# A Nanobody Against TeaD, Step by Step

The target is the TRAP-T-associated universal stress protein TeaD from Methanomicrobiales.

Target sequence: MYEKILLATDGSENARRAAGEAVRLAKQLSSQVILVYIFSNPPSQSRMAKANFDVHSILEEDAKIAIKDTIDLFEAEALPYTLKVGIGDPAAEITDIAGKENADLVVIGSRGLGAIKGAVIGSVSQKVASRVTCPIMIVK

Starting nanobody, numbered sequentially: EVQLVESGGGLVQPGRSLTLSCAASGFIFSTGYAGWYRQAPGKQRELVAAIFFSIISYADSVKGRFTISRDNAKNSIYLQMNSLRPEDTALYYCAANRVSEPPRYWGQGTQVTVSS

Co-folded model of the target and the binder:
């Protein structure tokens, strides 16, 4: 049960709480975890040129910085994980990765960076919940 | 399976123009990185021009002479090479990457020779 958990994070406080729940589940269930971080914009032209346009490697490095506390949590618990990155609309990218990876559970925070105050569930979380075909855990 | 097929190379005199084409299957140029690289005998492969989403970049040695473009309907990229010089002589390669995963994909190359 829940052999492959996709944790979608944007590095926000709410996403950190979601990461804590994903760690707890993965420890108990011996699950594989796919960490997903989606960028809104591509890297600068200068950065891409310096890296000979190895865009995937640039984004992977940036994501590790942006969600360092989440990665540290997985490493402190000796939990295996795979980091996936993308550029574009978070809901679309998260849903696509969940399908391609055959995720058994999606774990996501109820709100992310830039969420409207007073909203119970942010627009990305709502869209992902309506689009994925596996169970979803929305963490407050 | 990703396949990149270059065409348009040839022998030309200095000062003339050529257009290189690269067609892709198994890869959509509008969703990832695409570029033109070249390798002259005895030299390292070097970037000539790159396109990624709306970002375009050129090597200093070709700025103002070469133009990269992308036709999304034909899923192809092009390199318009004007004012060709003997030092532009090289095997020209099309390259592409997805955002979400390695590796970089390469075509077989098309030879451009500039000589009088």
């Amino acid at each position: 049960m829940y052999e492959k958990i996709l944790l979608a994070t944007d590095g926000s406080e709410n996403a950190r709480r979601a990461a804590g729940e994903a760690v707890r589940l993965a420890k108990q269930l011996s699950s594989q975890v796919i960490l997903v971080y989606i960028f809104s914009n591509p890297p600068s032209q200068s950065r891409m040129a310096k890296a000979n346009f190895d865009v995937h490697s640039i984004l992977e490095e940036d994501a590790k910085i942006a969600i360092k506390d989440t990665i540290d949590l997985f490493e402190a618990e000796a939990l295996p994980y795979t980091l996936k990155v993308g550029i574009g609309d978070p809901a679309a990218e998260i849903t696509d990765i969940a399908g391609k990876e055959n995720a058994d559970l999606v774990v996501i925070g109820s709100r992310g960076l830039g969420a409207i105050k007073g909203a119970v569930i942010g627009s990305v979380s709502q869209k992902v919940a309506s689009r994925v075909t596996c169970p979803i855990m929305i963490v407050k | 399976e990703v396949q990149l097929v270059e065409s348009g190379g040839g022998l030309v005199q200095p000062g003339r123009s050529l257009t290189l084409s690269c067609a892709a299957s198994g890869f959509i140029f509008s969703t990832g990185y695409a570029g033109w690289y070249r390798q002259a005998p005895g030299k390292q492969r070097e970037l000539v021009a790159a396109i990624f989403f709306s970002i375009i970049s050129y090597a200093d040695s070709v700025k103002g002479r070469f133009t990269i473009s992308r036709d999304n309907a034909k899923n192809s990229i092009y390199l318009q090479m004007n004012s060709l010089r003997p030092e532009d002589t090289a095997l020209y390669y099309c390259a592409a990457n997805r955002v979400s995963e390695p590796p970089r994909y390469w075509g077989q190359g098309t030879q451009v020779t500039v000589s009088s």

All structures and outcomes here are computed predictions, not laboratory measurements.

## Step 1

What does p.Phe52Leu + p.Pro102Glu + p.Arg104Lys do to the starting design? It ranks far worse. Originally, binder Phe52 nestles among target Pro42, Met48, Val55 and Ile87, binder Pro102 meets target His56, and binder Arg104 hydrogen-bonds to the target backbone at Asn52 and Phe53. The variant cannot be placed reliably, so its contacts are unknown.

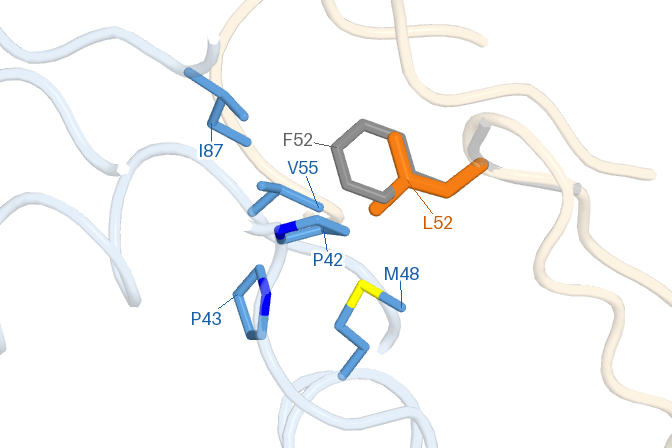
Mutation p.Phe52Leu is overlaid on the earlier pose, old side chain gray and new orange, with target Pro42, Met48, Val55 and Ile87 in blue. Only one of the repeated predictions is pictured each time, with dashes for its possible hydrogen bonds; the text counts only contacts that most of the models share.

## Step 2

How does p.Tyr33Ala + p.Ser57Tyr + p.Val99Pro compare? It is far superior by the score and becomes the working design. Binder residue 33 trades target Phe53 for Val55. Binder Tyr57 keeps serine's contacts with target Gln45 and Phe53 and also reaches Ala49. Binder Pro99 leaves target Gly86, keeps Ile87 and adds a backbone hydrogen bond to His56. Nearby, binder Asn97 gains a hydrogen bond to target Asp54. Aromatic bulk may fit better at 57 than at 33.

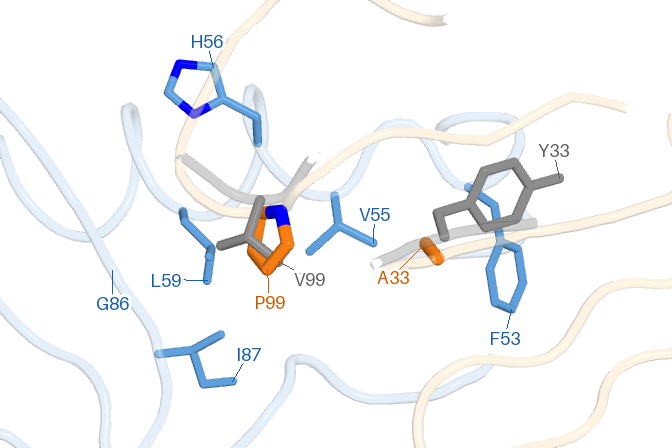
Mutations p.Val99Pro + p.Tyr33Ala with target Phe53, Val55, His56 and Ile87.

## Step 3

What follows from p.Ala33Arg + p.Ile55Ser? The pair is predicted to impair binding greatly. Binder Arg33 hydrogen-bonds to the backbone of target Phe53 instead of resting against Val55. Binder Ser55 gives up isoleucine's contacts with target Pro42 and Met48, touching Gln45 and Phe53, and the binder's framework residues Tyr37 and Leu47 lose contacts too. Reduced hydrophobic packing is a plausible cause.

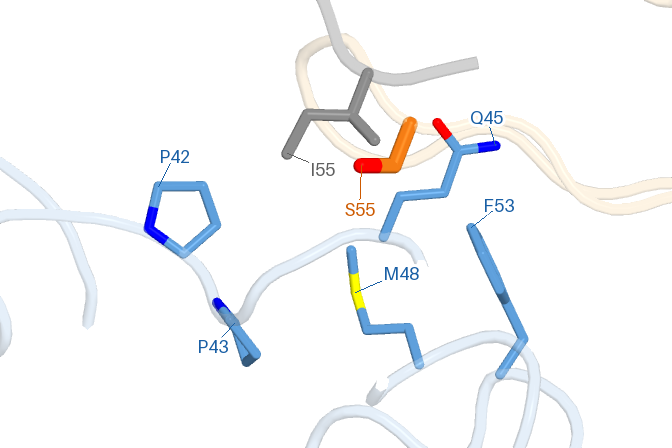
Mutation p.Ile55Ser with target Pro42, Gln45, Met48 and Phe53.

## Step 4

Where does p.Ala33Gly + p.Pro99Ser + p.Arg104Tyr land? It ranks far worse, and no dependable complex emerges. The binder loses the methyl group facing target Val55, the proline ring against target Ile87, and the arginine bonded to the target backbone. Glycine and serine may also loosen the binding loops.

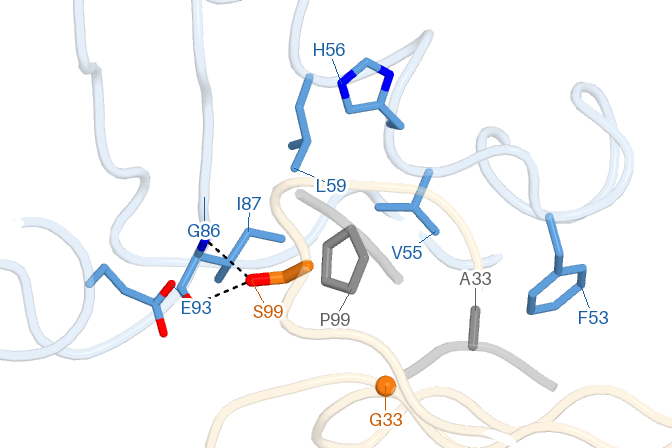
Mutations p.Pro99Ser + p.Ala33Gly beside target Val55, His56 and Ile87.

## Step 5

And p.Ala33Trp + p.Ser100Asp + p.Pro102Ala? By the score, it is far inferior, with an uncertain binding geometry. Beforehand, binder Ser100 only grazes the target, while binder Ala33 and Pro102 lie against target Val55 and His56, respectively. Tryptophan may be too large for alanine's place.

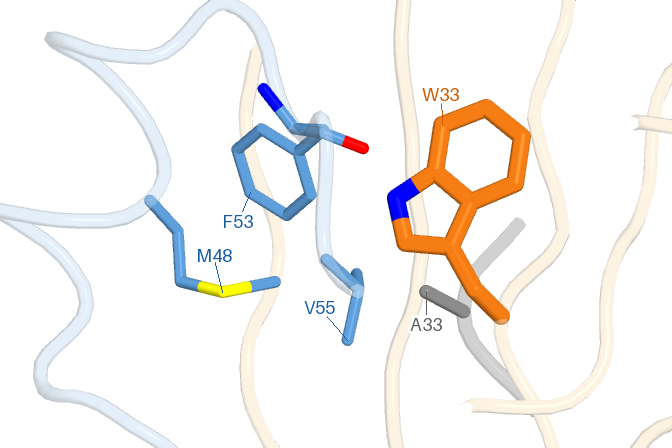
Mutation p.Ala33Trp with target Met48, Phe53 and Val55.

## Step 6

What happens with p.Phe52Glu + p.Ile55Gln + p.Ile56Val, all in CDR2? They are predicted to impair binding severely. In the working design, Phe52 and Ile55 cover target Pro42 and Met48, and binder Ile56 makes a backbone hydrogen bond to target Gln45. The variant yields no trustworthy pose, but polar side chains probably suit this greasy patch poorly.

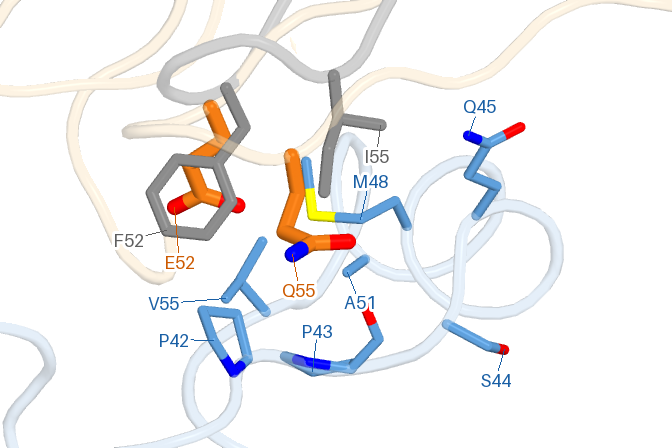
Mutations p.Phe52Glu + p.Ile55Gln with target Pro42, Gln45, Met48 and Val55.

## Step 7

How does p.Tyr57Thr + p.Pro102Ala fare? It ranks far worse. Binder Thr57 retains target Phe53 but no longer reaches Gln45 or Ala49, and binder Ala102 merely brushes target His56. Binder Leu47 and Asn97 also lose contacts. Both rings seem to cover surface that their smaller replacements cannot.

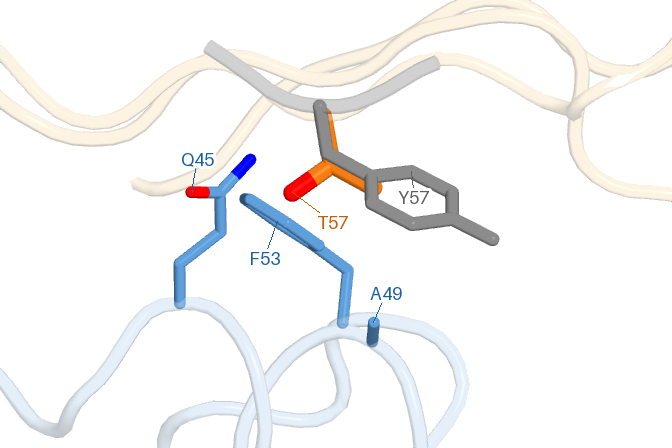
Mutation p.Tyr57Thr beside target Gln45, Ala49 and Phe53.

## Step 8

What would you expect from p.Ala33Glu + p.Pro99Tyr? The result is inferior by the score. Binder Glu33 adds target Phe53, binder Tyr99 adds target Val55, Leu59 and Gly86, and binder Glu101 forms a salt bridge with target Lys84. However, binder Asn97 loses its bond to target Asp54. That loss, or the cost of placing a charge against hydrophobic residues, may outweigh the added contacts.

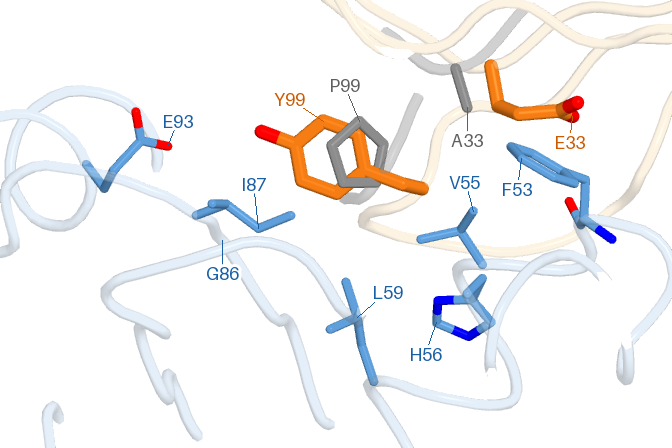
Mutations p.Pro99Tyr + p.Ala33Glu with target Phe53, Val55, Leu59 and Ile87.

## Step 9

What about p.Phe53Ile + p.Asn97Gln + p.Pro99Val? This set is predicted to improve binding and is carried forward. Binder Phe53 only skimmed target Ile87, whereas its replacement settles against target Pro42. Binder Val99 regains target Gly86. Binder Gln97 keeps the bond to target Asp54, leans on His56 and hydrogen-bonds to the target backbone at Val55 and His56. Its extra methylene plausibly supplies that reach, although no mutation earns sole credit.

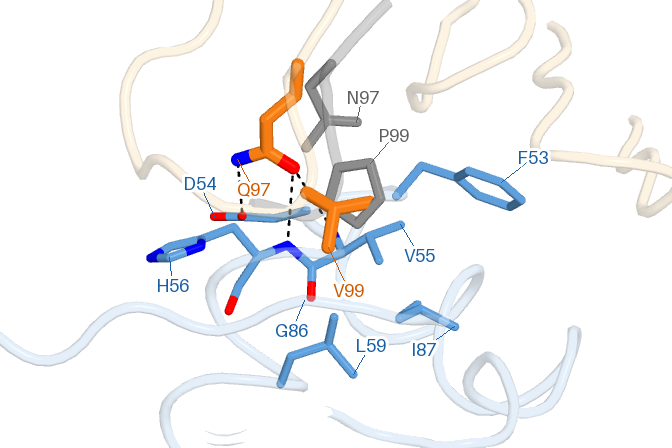
Mutations p.Pro99Val + p.Asn97Gln with target Asp54, Val55, His56 and Ile87.

## Step 10

Does p.Gln97Thr + p.Val99Phe + p.Arg104Met change the ranking? Yes, the variant ranks far worse. Binder Thr97 and Met104 make only glancing contact where glutamine and arginine formed hydrogen bonds. Binder Phe99 spreads onto target Val55 and Leu59, but extra packing apparently cannot replace those polar links.

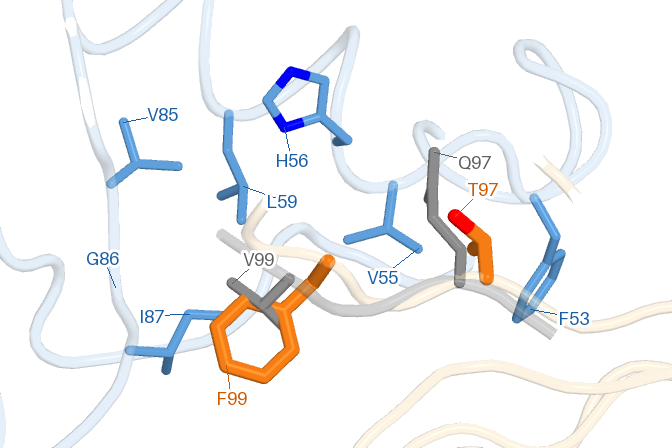
Mutations p.Val99Phe + p.Gln97Thr beside target Val55, His56, Leu59 and Ile87.

## Step 11

What do two tyrosines, p.Ala33Tyr + p.Phe52Tyr, bring? They are predicted to impair binding sharply. Binder residue 33 switches from target Val55 to Phe53, and binder Tyr52 loses target Met48 and Val55. Binder Ile53 parts from target Pro42, and binder Gln97 loses its bonds to the target backbone. The added bulk may push neighbouring residues out of position.

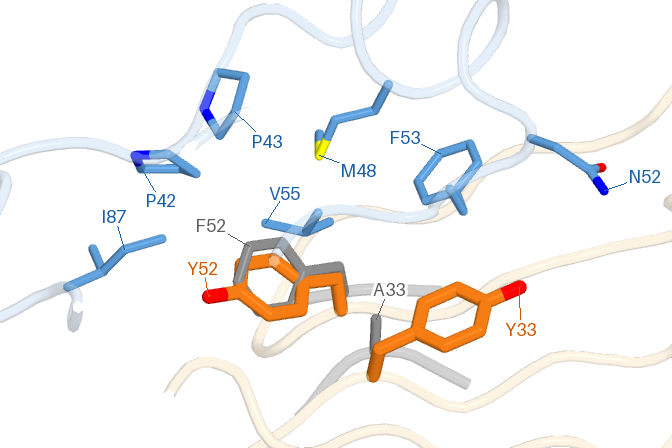
Mutations p.Phe52Tyr + p.Ala33Tyr with target Pro42, Met48, Phe53 and Val55.

## Step 12

Where does p.Ile28Thr + p.Val99Pro + p.Ser100Asp fall? It ranks about the same, so the working design stays. Binder residue 28 has no lasting target contact in either form, and binder residue 100 remains peripheral. Binder Pro99 keeps the backbone bond to target His56 without valine's packing, while binder Gln97 gains packing against target Asp54.

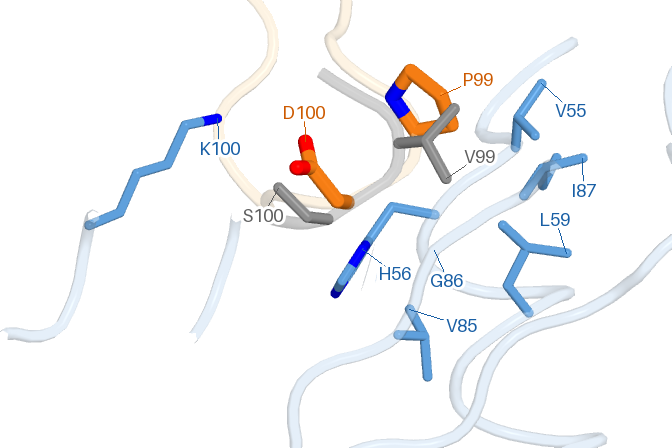
Mutations p.Val99Pro + p.Ser100Asp with target His56, Val85, Gly86 and Lys100.

## Step 13

And p.Ile53Arg + p.Val99Pro + p.Ser100Asp? Predicted binding is essentially unchanged, and none is kept. Binder Arg53 exchanges target Pro42 for Ile87, hydrogen-bonding to its backbone, and binder Pro99 retains target His56 and Ile87. Binder Asp100 approaches the like charge of target Glu93, and binder Ala33 loses target Val55. Gains and losses may cancel.

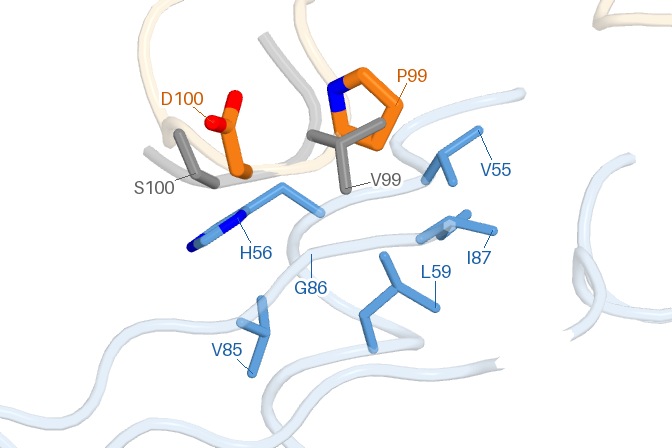
Mutations p.Val99Pro + p.Ser100Asp beside target His56, Val85 and Ile87.

## Step 14

What comes of p.Ser100His + p.Pro102Tyr? The variant is roughly level by the score and is not adopted. Binder His100 scarcely meets the target, much like serine. Binder Tyr102 takes over proline's contact with target His56, suggesting that either ring can serve. Binder Gln97 shifts its packing from target His56 to Asp54, and binder Glu101 loses a backbone bond to target His56.

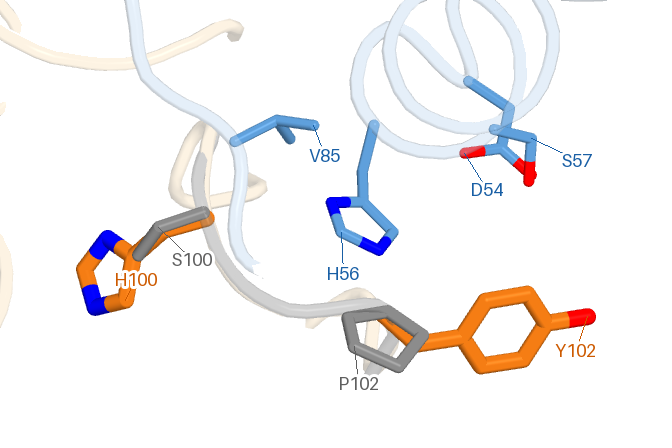
Mutations p.Pro102Tyr + p.Ser100His with target Asp54, His56 and Val85.

## Step 15

How does p.Val99Pro + p.Ser100Gly compare? It ranks better and becomes the working design. Binder Pro99 holds target His56 and Ile87 but leaves Gly86, and binder Gly100, like serine, makes only faint contact. These contacts do not explain the gain. Proline followed by glycine may favor a suitable turn in CDR3.

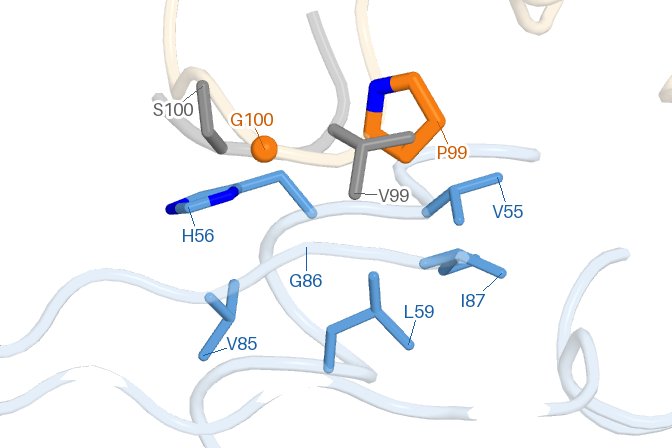
Mutations p.Val99Pro + p.Ser100Gly with target His56, Val85, Gly86 and Ile87.

## Step 16

What is the effect of p.Ala33Gly + p.Gly100Asp? The pair is far inferior by the score. Binder Gly33 loses alanine's contact with target Val55, and binder Asp100 sits near the similarly charged target Asp96. Since steps 12 and 13 tolerate Asp100, the missing methyl group is a likely contributor, though repulsion may add to it.

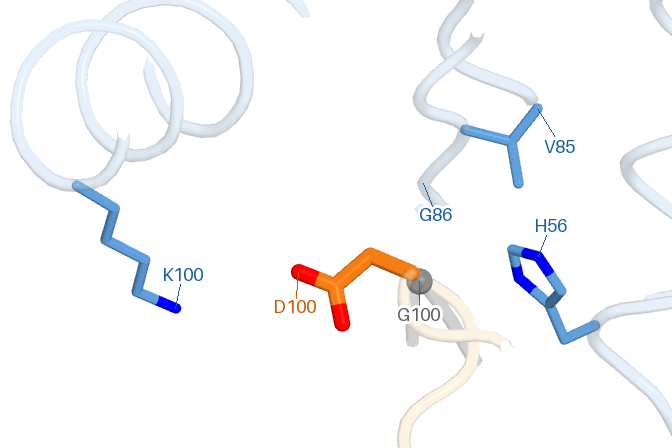
Mutation p.Gly100Asp with target His56, Val85, Gly86 and Lys100.

## What TeaD wants from a binder

The best design overall comes from step 15 and ranks far better than the start. It carries p.Tyr33Ala + p.Phe53Ile + p.Ser57Tyr + p.Asn97Gln + p.Val99Pro + p.Ser100Gly.

Final sequence: EVQLVESGGGLVQPGRSLTLSCAASGFIFSTGAAGWYRQAPGKQRELVAAIFISIIYYADSVKGRFTISRDNAKNSIYLQMNSLRPEDTALYYCAAQRPGEPPRYWGQGTQVTVSS

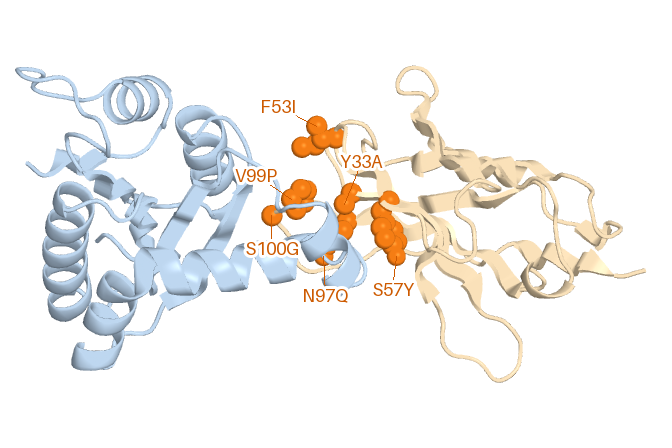
The final complex, with the target pale blue, the binder pale orange and side chains that differ from the start as orange spheres.

Because mutations always come in groups here, preferences at single positions are inferences. The predictions favor a hydrophobic CDR2, with binder Phe52, Ile53 and Ile55 covering the patch formed by target Pro42, Met48, Val55 and Ile87. Binder Tyr57 spans target Gln45, Ala49 and Phe53, and binder Leu47 and Ala50 also meet that phenylalanine.

Along target residues Asn52 to His56, the predictions favor polar side chains with enough reach, as in binder Gln97 and Arg104, together with a ring at binder position 102. Compact proline or valine suits binder position 99, with proline followed by glycine ranking best.

At binder position 33 they favor alanine, since glycine and every larger residue tried appear only in lower-ranked variants. They disfavor polar replacements at binder positions 52 and 55, a small side chain at 57, and extra packing gained at the expense of hydrogen bonds.